Designing a small binder against a DUF930 domain from Microvirga

The target is a DUF930 domain-containing protein from the bacterium Microvirga; DUF marks a domain of unknown function. The sequence below may be only one domain of it.

Target: MLPLFEEETRLEQLCDLEAMAQIAALRLFLPDRVVAYAKADTRIVGDTLIADGAAFRSKRLWYGLSFTCGLSANRQAVESFAFTLGSEIPQRLWEKYNLPDPSLDSD

The binder is a minibinder, a single chain of 80 residues.

Starting design: MSLEELKRRVRFYLDGEEVTLDEMLEKLKEYEYYDEVKSIILNVMPFALQPLPRRITFEGFEFVNPNGGLYLKAEGKKKQ

A model of the two together, with the target as the first chain:
């Protein structure tokens, strides 16, 4: 297997940071982590990263998230961003969706 | 920037109709999540004055902030 993840990982991290900033701006959550691929793989179409099955963490709970992250032509900045906030993800599903729990990771 | 200055500079649209902020908030009182939606409106108003296009969906409400306007589509669940 020789996938080239480095650029896609960078773009995903850039979009995750934008997601957290925009969610925090709503003053309803304190997001500190995004997993863009929790329920589904991400996709890149042109200069747009699409995360239809993302999740974000706020105050030790995970919530559903989907987003569309439009990137600049040189892919150094986010130029547009759209997102939908979902419901809390029950803890029984966290392992299925690869959502970390710090207490589980410390082991 | 003060709330009064934002009200003057930002245009508000509810389901395609231009309204005042007070009119928008009064209409929204009939919906579930009114307090949360009000918080979103008040905190994202300044983004209408910024160049980055944003679209937010929360509980049947869609907020779009480009070009000096806050555009809200209110298709949320109404209170019983």
């Amino acid at each position: 297997m020789l996938p080239l993840f480095e650029e896609e990982t960078r773009l995903e991290q850039l979009c995750d940071l934008e997601a957290m900033a925009q969610i925090a701006a709503l003053r309803l959550f304190l997001p500190d982590r995004v997993v863009a691929y929790a329920k589904a793989d991400t996709r890149i179409v042109g200069d747009t990263l699409i995360a239809d099955g993302a999740a974000f963490r706020s105050k030790r709970l995970w919530y559903g998230l989907s987003f569309t992250c439009g990137l600049s032509a040189n892919r150094q900045a986010v130029e547009s961003f759209a997102f939908t906030l979902g419901s809390e993800i029950p803890q029984r599903l966290w392992e299925k969706y690869n959502l970390p729990d710090p207490s589980l990771d410390s082991d | 920037m003060s709330l009064e200055e934002l009200k003057r500079r930002v245009r508000f649209y509810l389901d395609g109709e231009e309204v005042t902020l007070d009119e928008m908030l009064e209409k929204l009182k009939e919906y579930e999540y009114y307090d949360e939606v009000k918080s979103i409106i008040l905190n994202v108003m300044p983004f209408a004055l910024q160049p980055l296009p944003r679209r937010i969906t929360f509980e049947g409400f869609e907020f779009v902030n480009p070009n000096g306007g806050l555009y809200l589509k209110a298709e949320g669940k109404k209170k019983q």

The site on the target has three parts: a helix offering Glu18, Gln22, Ala25 and Leu26, a loop with Arg27 and Leu28, and a strand from Glu79 to Leu85, with Val78 just before it. The binder met it with two elements. Its third helix placed Glu36 and Ile40 against Leu28, Ile40 also against Leu26, Asn43 against Arg27 and Phe47 against Ala25, while the side chain of Ser39 hydrogen-bonded to the backbone of Leu26. Its second strand ran beside the target's strand, pairing backbone to backbone from Pro53, Arg55 and Thr57 with Phe81, Phe83 and Leu85. Between the two, Leu52 sat in a loop against Glu79 and Ser80.

The structures and the changes in binding described here are all a computer model's predictions; none was observed in an experiment. Each design was built on the best one so far, called the template, and was compared with it.

1. Design 1 carried two mutations, tyrosine in place of Phe58 and glutamic acid in place of Pro66. With both in place, the binder was predicted to outbind the template, and it became the new template. Phe58, on the second strand, had rested on the target's Leu85; Tyr58 kept that contact and added Leu28. Tyrosine keeps the aromatic ring and is slightly larger, which may have helped. Residue 66 had no steady target contact before or after, but its share cannot be ruled out.

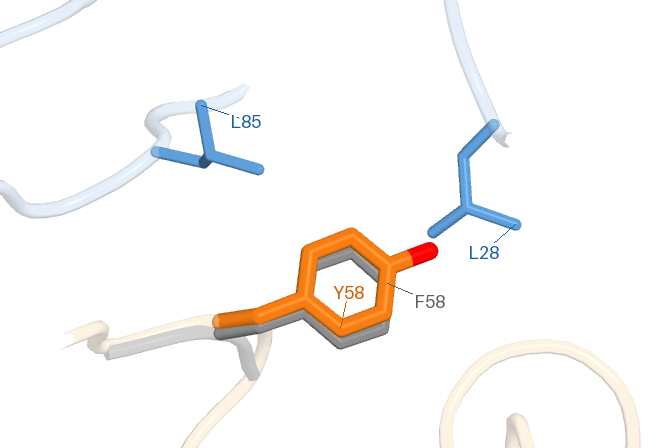
Tyrosine in place of Phe58, near the target's Leu28 and Leu85, with the old side chain in gray, the new one in orange and the target's residues in blue. In every panel, a dashed line is a polar contact in that particular model; the text follows the consensus of the predictions, so the two can differ.

2. Design 2 put alanine in place of Pro46 and serine in place of Pro53. The modeled complex suggested that this pair left binding to the target about the same, so the template stayed. Residue 46, on the helix, touched nothing steadily in either version. Pro53 had lain against the target's Ser80; Ser53 gave that up for a backbone hydrogen bond with Phe81, and the binder's Arg54 gained a hydrogen bond to Gln22. The gains and the loss may simply have balanced.

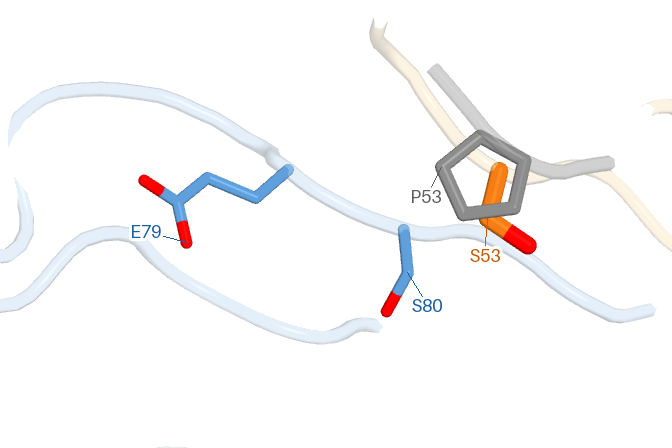
Serine in place of Pro53, beside the target's Glu79 and Ser80.

3. Design 3 put tryptophan in place of Glu36 and histidine in place of Pro53. Where these were made, the binder's predicted affinity slipped by a wide margin, and the template was kept. Glu36 had packed on the target's Leu28 and Pro53 on Ser80, but the model found no dependable placement for the new binder, so its contacts cannot be read. Tryptophan is much bulkier than glutamic acid and may have fitted poorly on the helix. The two mutations were not separated.

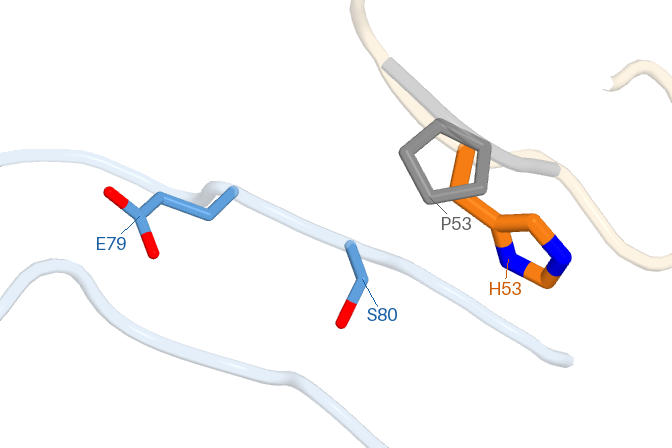
Histidine in place of Pro53, beside the target's Glu79 and Ser80.

4. Design 4 put leucine in place of Asn43 and tryptophan in place of Arg55. With these in place, the binder appeared, by prediction, to fall far short of the template, which went unchanged. Asn43 had packed on the target's Arg27. Arg55 had paired by its backbone with Phe81 and Phe83 while lying against Ala82. No trustworthy arrangement came out for the new pair. Tryptophan lacks arginine's positive charge, a possible contributor, though leucine at 43 may equally have been at fault.

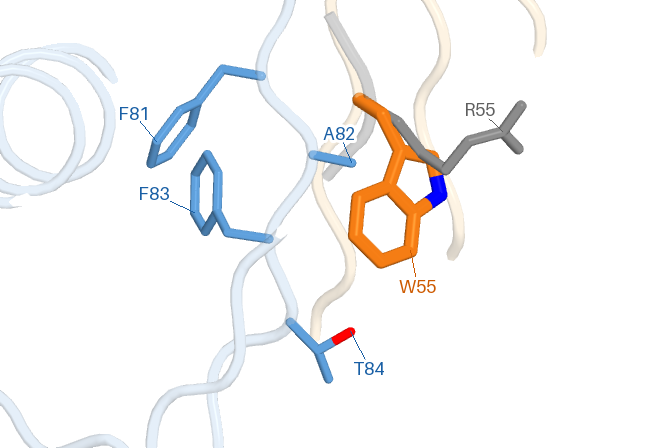
Tryptophan in place of Arg55, laid onto the earlier design's pose, with the target's Phe81, Ala82, Phe83 and Thr84.

5. Design 5 put serine in place of Pro53 and methionine in place of Arg54. The modeled complex suggested that the pair loosened binding to the target severely, and the template was retained. Pro53 had touched Ser80, and Arg54 had lain along Gln22 on the target's helix; the predicted interface was now too uncertain to interpret. Serine at 53 had been tolerated in design 2, so suspicion falls on methionine, which has length but no charge. That remains an inference, since the partner mutations differed.

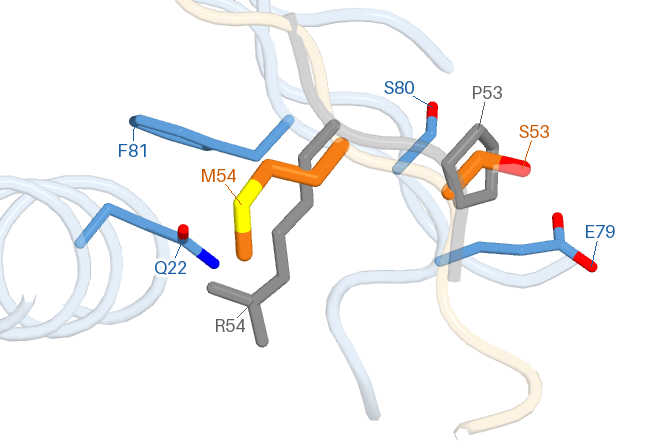
Serine in place of Pro53 and methionine in place of Arg54, with the target's Gln22, Glu79, Ser80 and Phe81.

6. Design 6 put leucine in place of Ile56 and arginine in place of Tyr58. Where these were made, the binder's affinity was predicted to drop steeply, and the template held. Ile56 had packed on the target's Leu26 and Phe83, and Tyr58 on Leu28 and Leu85, all of them hydrophobic. The new binder could not be placed with confidence. A charged arginine is a poor match for two leucines, which may explain much of the fall, but leucine at 56 was not tested alone.

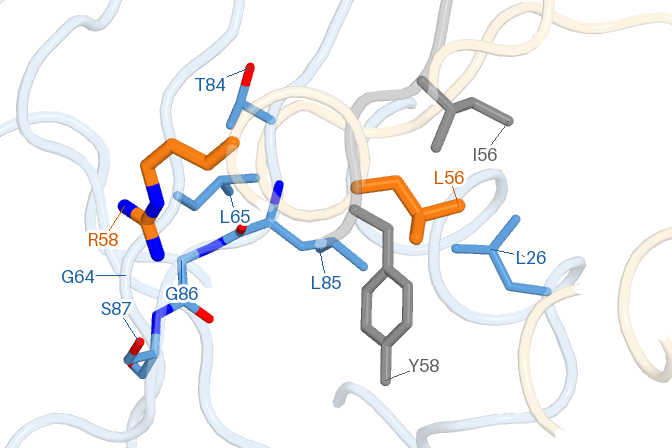
Arginine in place of Tyr58 and leucine in place of Ile56, laid onto the earlier design's pose, with target residues including Leu26, Thr84 and Leu85.

7. Design 7 put methionine in place of Ile40 and valine in place of Leu52. With both in place, the binder appeared, in the model, to underperform the template badly, and it was not carried forward. Ile40 had packed on the target's Leu26 and Leu28 from the helix, and Leu52 on Glu79 and Ser80 from the loop. Neither new contact set could be resolved. Valine is shorter than leucine and may have reached less of the target's strand.

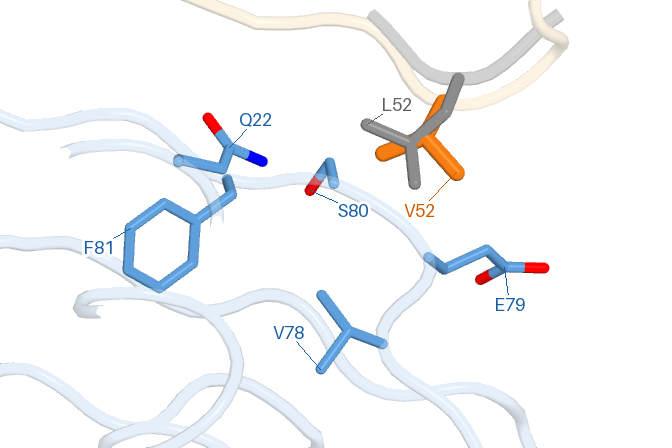
Valine in place of Leu52, with the target's Gln22, Val78, Glu79, Ser80 and Phe81.

8. Design 8 put arginine in place of Ser39 and glutamine in place of Leu52. The modeled complex suggested much looser binding to the target than the template's, so the template remained. The side chain of Ser39 had hydrogen-bonded to the backbone of Leu26, and Leu52 had packed on Glu79 and Ser80. The replacement gave no reliable pose. Arginine is far larger than serine and may have crowded a close part of the helix contact; the effect of glutamine is unresolved.

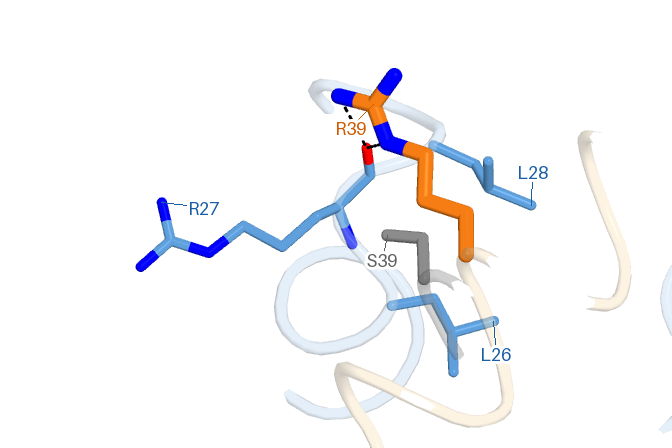
Arginine in place of Ser39, near the target's Leu26, Arg27 and Leu28.

9. Design 9 put leucine in place of Arg54 and tryptophan in place of Ile56. Where these were made, the binder's predicted affinity fell heavily, and the template did not change. Arg54 had packed on the target's Gln22, and Ile56 had filled the space between Leu26 and Phe83. Again the model settled on no clear interface. Tryptophan is much larger than isoleucine and may not have fitted there, while leucine removed the charge at 54.

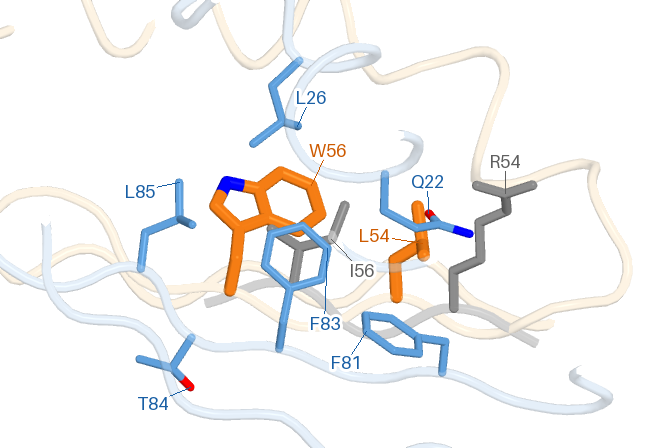
Tryptophan in place of Ile56 and leucine in place of Arg54, with target residues including Gln22, Leu26, Phe81 and Phe83.

10. Design 10 put leucine in place of Glu36 and glutamine in place of Arg55. With these in place, the binder appeared, by prediction, to bind far less well than the template, which stood. Glu36 had packed on the target's Leu28, and Arg55 had paired with Phe81 and Phe83 and touched Ala82. The new contacts were left undetermined. Glutamine is polar like arginine but uncharged, so a lost charge may matter here, as it may have in design 4.

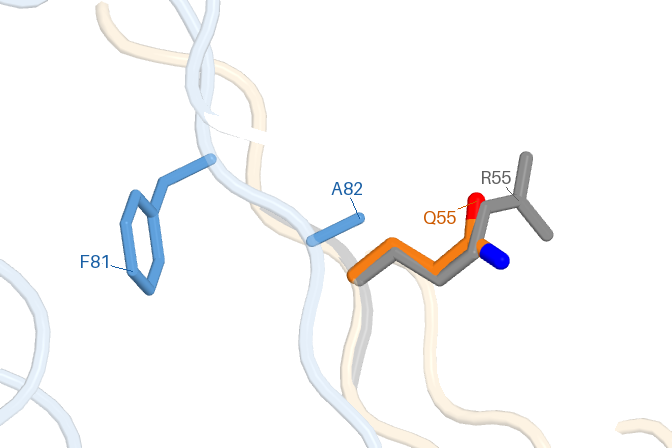
Glutamine in place of Arg55, near the target's Phe81 and Ala82.

11. Design 11 put leucine in place of Pro53 and tyrosine in place of Arg55. The modeled complex suggested that the pair loosened binding to the target, though less drastically than the designs just before it, and the template stayed. Leu53 kept Ser80 and gained a backbone hydrogen bond with Phe81. Tyr55 kept all of arginine's listed contacts, and Arg54 gained a hydrogen bond to Gln22. The contacts therefore do not explain the decline.

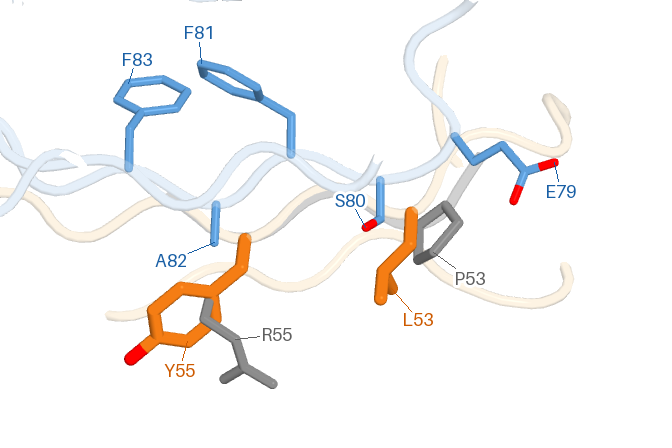
Tyrosine in place of Arg55 and leucine in place of Pro53, with the target's Glu79, Ser80, Phe81, Ala82 and Phe83.

12. Design 12 put glutamic acid in place of Gln50 and methionine in place of Leu52. Where these were made, the binder's affinity was predicted to climb by a wide margin, and this design became the new template. Leu52 had packed on the target's Glu79 and Ser80; Met52 held both and added Val78. Methionine's longer, flexible side chain may have allowed the extra reach. Residue 50 had no steady contact in either version, yet its contribution was not isolated.

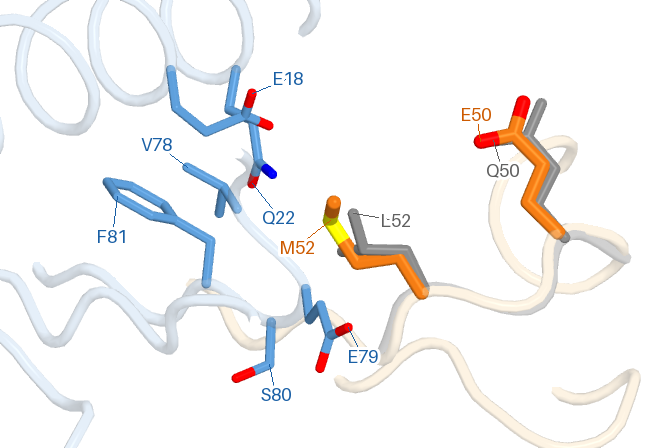
Methionine in place of Leu52 and glutamic acid in place of Gln50, with target residues including Glu18, Val78, Glu79 and Ser80.

13. Design 13 put proline in place of Glu36 and alanine in place of Phe47. With both in place, the binder appeared, in the model, to underperform the template, which was kept. Pro36 still packed on the target's Leu28. Phe47 had covered Ala25, and Ala47 made no steady contact at all. Alanine is much smaller than phenylalanine, so the lost contact is a plausible cause, although proline within a helix may have done harm as well.

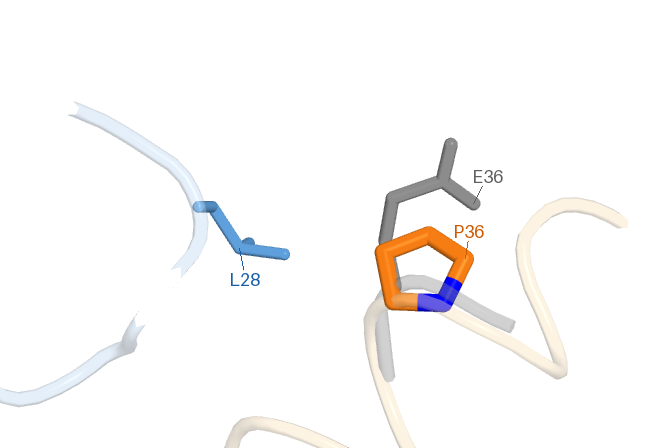
Proline in place of Glu36, near the target's Leu28.

14. Design 14 put leucine in place of Ile40 and glutamine in place of Arg54. The modeled complex suggested far weaker binding to the target, and the template was unchanged. Leu40 kept Leu26 but lost Leu28. Arg54 had packed on Gln22, whereas Gln54 only brushed Phe81. Glutamine is shorter than arginine and uncharged, which may account for the lost contact on the target's helix.

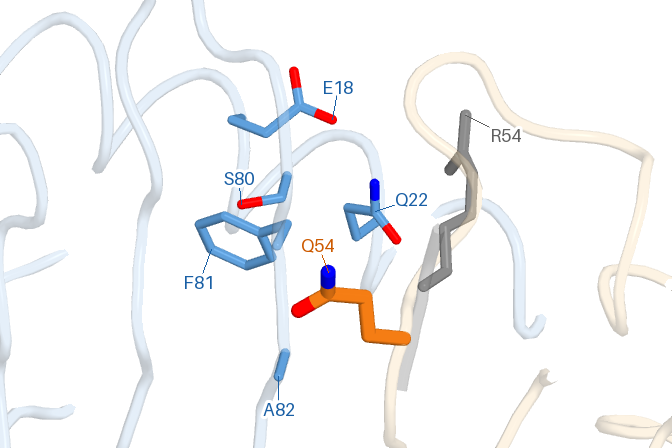
Glutamine in place of Arg54, with the target's Glu18, Gln22, Ser80, Phe81 and Ala82.

15. Design 15 put leucine in place of Ile40 and glutamic acid in place of Arg54. Where these were made, predicted affinity slipped very far, and the template held. Leu40 again lost Leu28. Glu54 left Gln22 and formed a backbone hydrogen bond with Phe81, while Phe47 lost Ala25, Pro53 lost Ser80 and Arg55 lost its bond with Phe81. Reversing the charge at 54 may have contributed to this wider disruption.

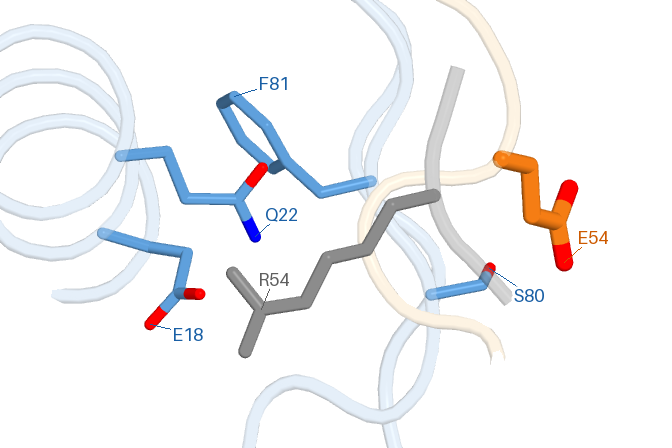
Glutamic acid in place of Arg54, with the target's Glu18, Gln22, Ser80 and Phe81.

16. Design 16 put serine in place of Tyr13 and histidine in place of Arg54. With these in place, the binder appeared, by prediction, to fall well below the template, and it was set aside. Residue 13 touched nothing steadily before or after. His54 lost Gln22 but bonded to the backbone of Phe81 through both its backbone and its side chain, and packed on Phe81 and Ala82. Leu49 picked up Gln22, but Phe47 lost Ala25 and Met52 lost Val78 and Glu79. New local contacts may not have repaid those losses.

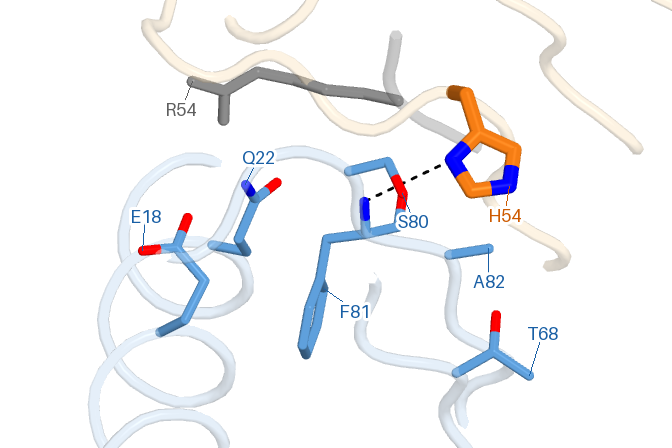
Histidine in place of Arg54, with target residues including Glu18, Gln22, Phe81 and Ala82.

17. Design 17 put alanine in place of Arg54 and glutamine in place of Thr57. The modeled complex suggested greatly loosened binding to the target, so the template remained. Gln57 kept the backbone bonds with Phe83 and Leu85 and the contact with Thr84, and even added a hydrogen bond to Thr84. Ala54 barely met Phe81, and Pro53 lost Ser80. Alanine is too short to replace arginine's reach, a likely but unproven cause.

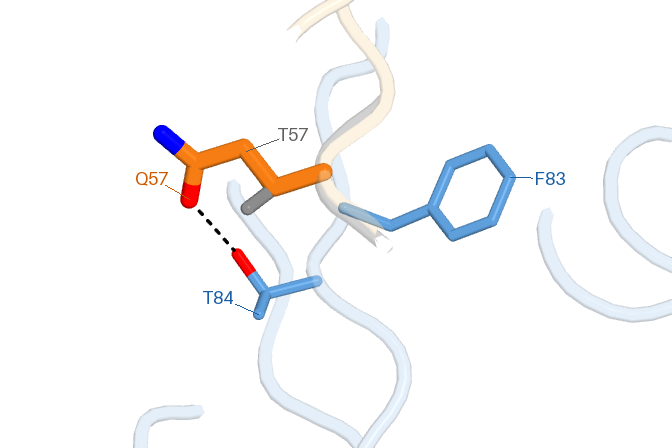
Glutamine in place of Thr57, near the target's Phe83 and Thr84.

18. Design 18 put serine in place of Pro53 and valine in place of Asn65. Where these were made, the binder's affinity was predicted to climb, and this design became the new template. Ser53 exchanged its contact with Ser80 for a backbone hydrogen bond with Phe81. Met52 lost Glu79 and Ser80, and residue 65 had no steady contact in either version. The contacts explain the gain only in part, and neither mutation can be credited alone.

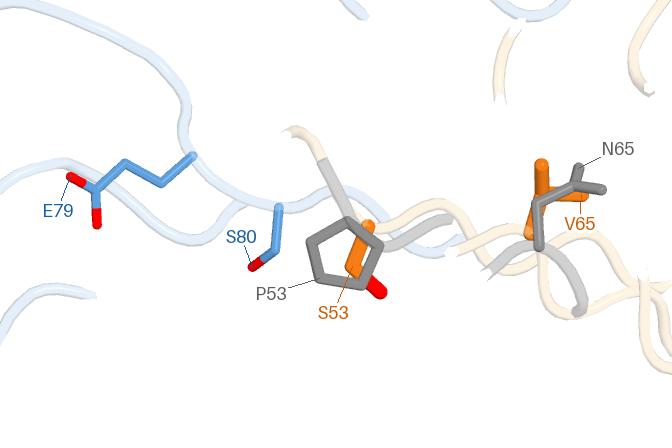
Serine in place of Pro53 and valine in place of Asn65, with the target's Glu79 and Ser80.

19. Design 19 put tryptophan in place of Asn43 and leucine in place of Arg54. With both in place, the binder appeared, in the model, to do far worse than the template, which was retained. Asn43 had packed on the target's Arg27 and Arg54 on Gln22; no firm interface emerged to replace them. Tryptophan is far bulkier than asparagine and may have fitted poorly, while leucine again removed the charge at 54.

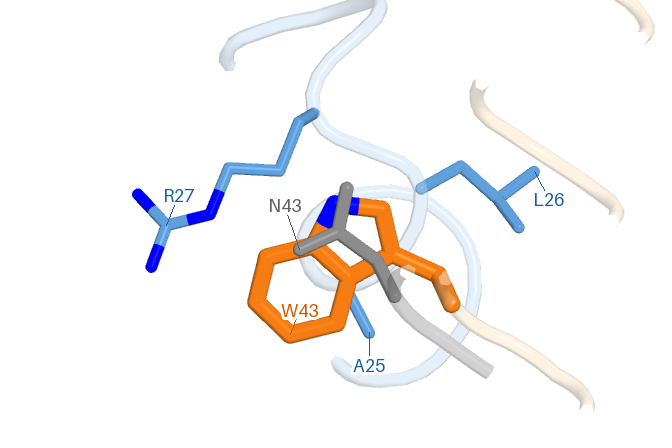
Tryptophan in place of Asn43, near the target's Ala25, Leu26 and Arg27.

The best design overall was design 18, predicted to bind far better than the starting design. It differs from the start by Glu50, Met52, Ser53, Tyr58, Val65 and Glu66.

Final design: MSLEELKRRVRFYLDGEEVTLDEMLEKLKEYEYYDEVKSIILNVMPFALEPMSRRITYEGFEFVVENGGLYLKAEGKKKQ

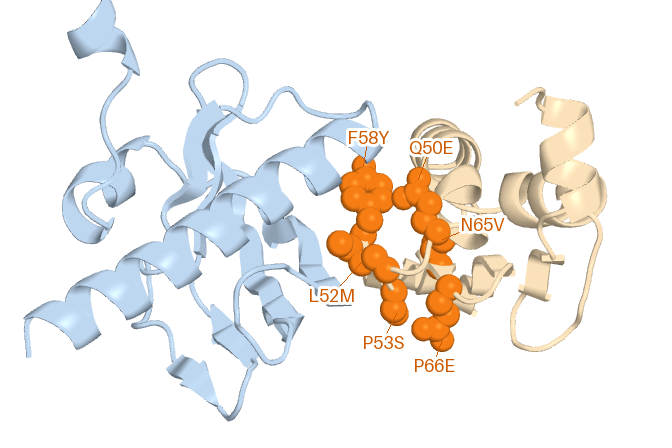
The whole final complex, with the target in pale blue, the binder in pale orange and the side chains that differ from the start as orange spheres.

What this target wants from a binder, as far as the predictions go, is a helix and a strand that work together. On the strand, backbone pairing from residues 53, 55 and 57 to Phe81, Phe83 and Leu85 forms the core. The predictions favor arginine at 54, against Gln22: methionine, leucine, glutamine, glutamic acid, histidine and alanine all came with large predicted losses, though always beside a second mutation. They also favor arginine at 55, where tryptophan, glutamine and tyrosine did worse, again in pairs. Position 56 suits isoleucine between Leu26 and Phe83, and position 58 an aromatic residue against Leu28 and Leu85, not a charged one. Serine at 53 was acceptable or better unless Arg54 changed too.

In the loop, position 52 favors a long, flexible hydrophobic side chain such as methionine, which in the final model touches Glu18 and Val78; valine and glutamine fared poorly there, with other changes present. On the helix, the safest course is to keep Glu36, small Ser39, Ile40, Asn43 and the broad ring of Phe47, since every design that altered them lost ground, though none tested them alone. What to avoid, then, is losing the positive charge at 54 or 55, placing bulky residues on the helix face, and trusting a new contact by itself, because several designs gained one and were still predicted to bind worse.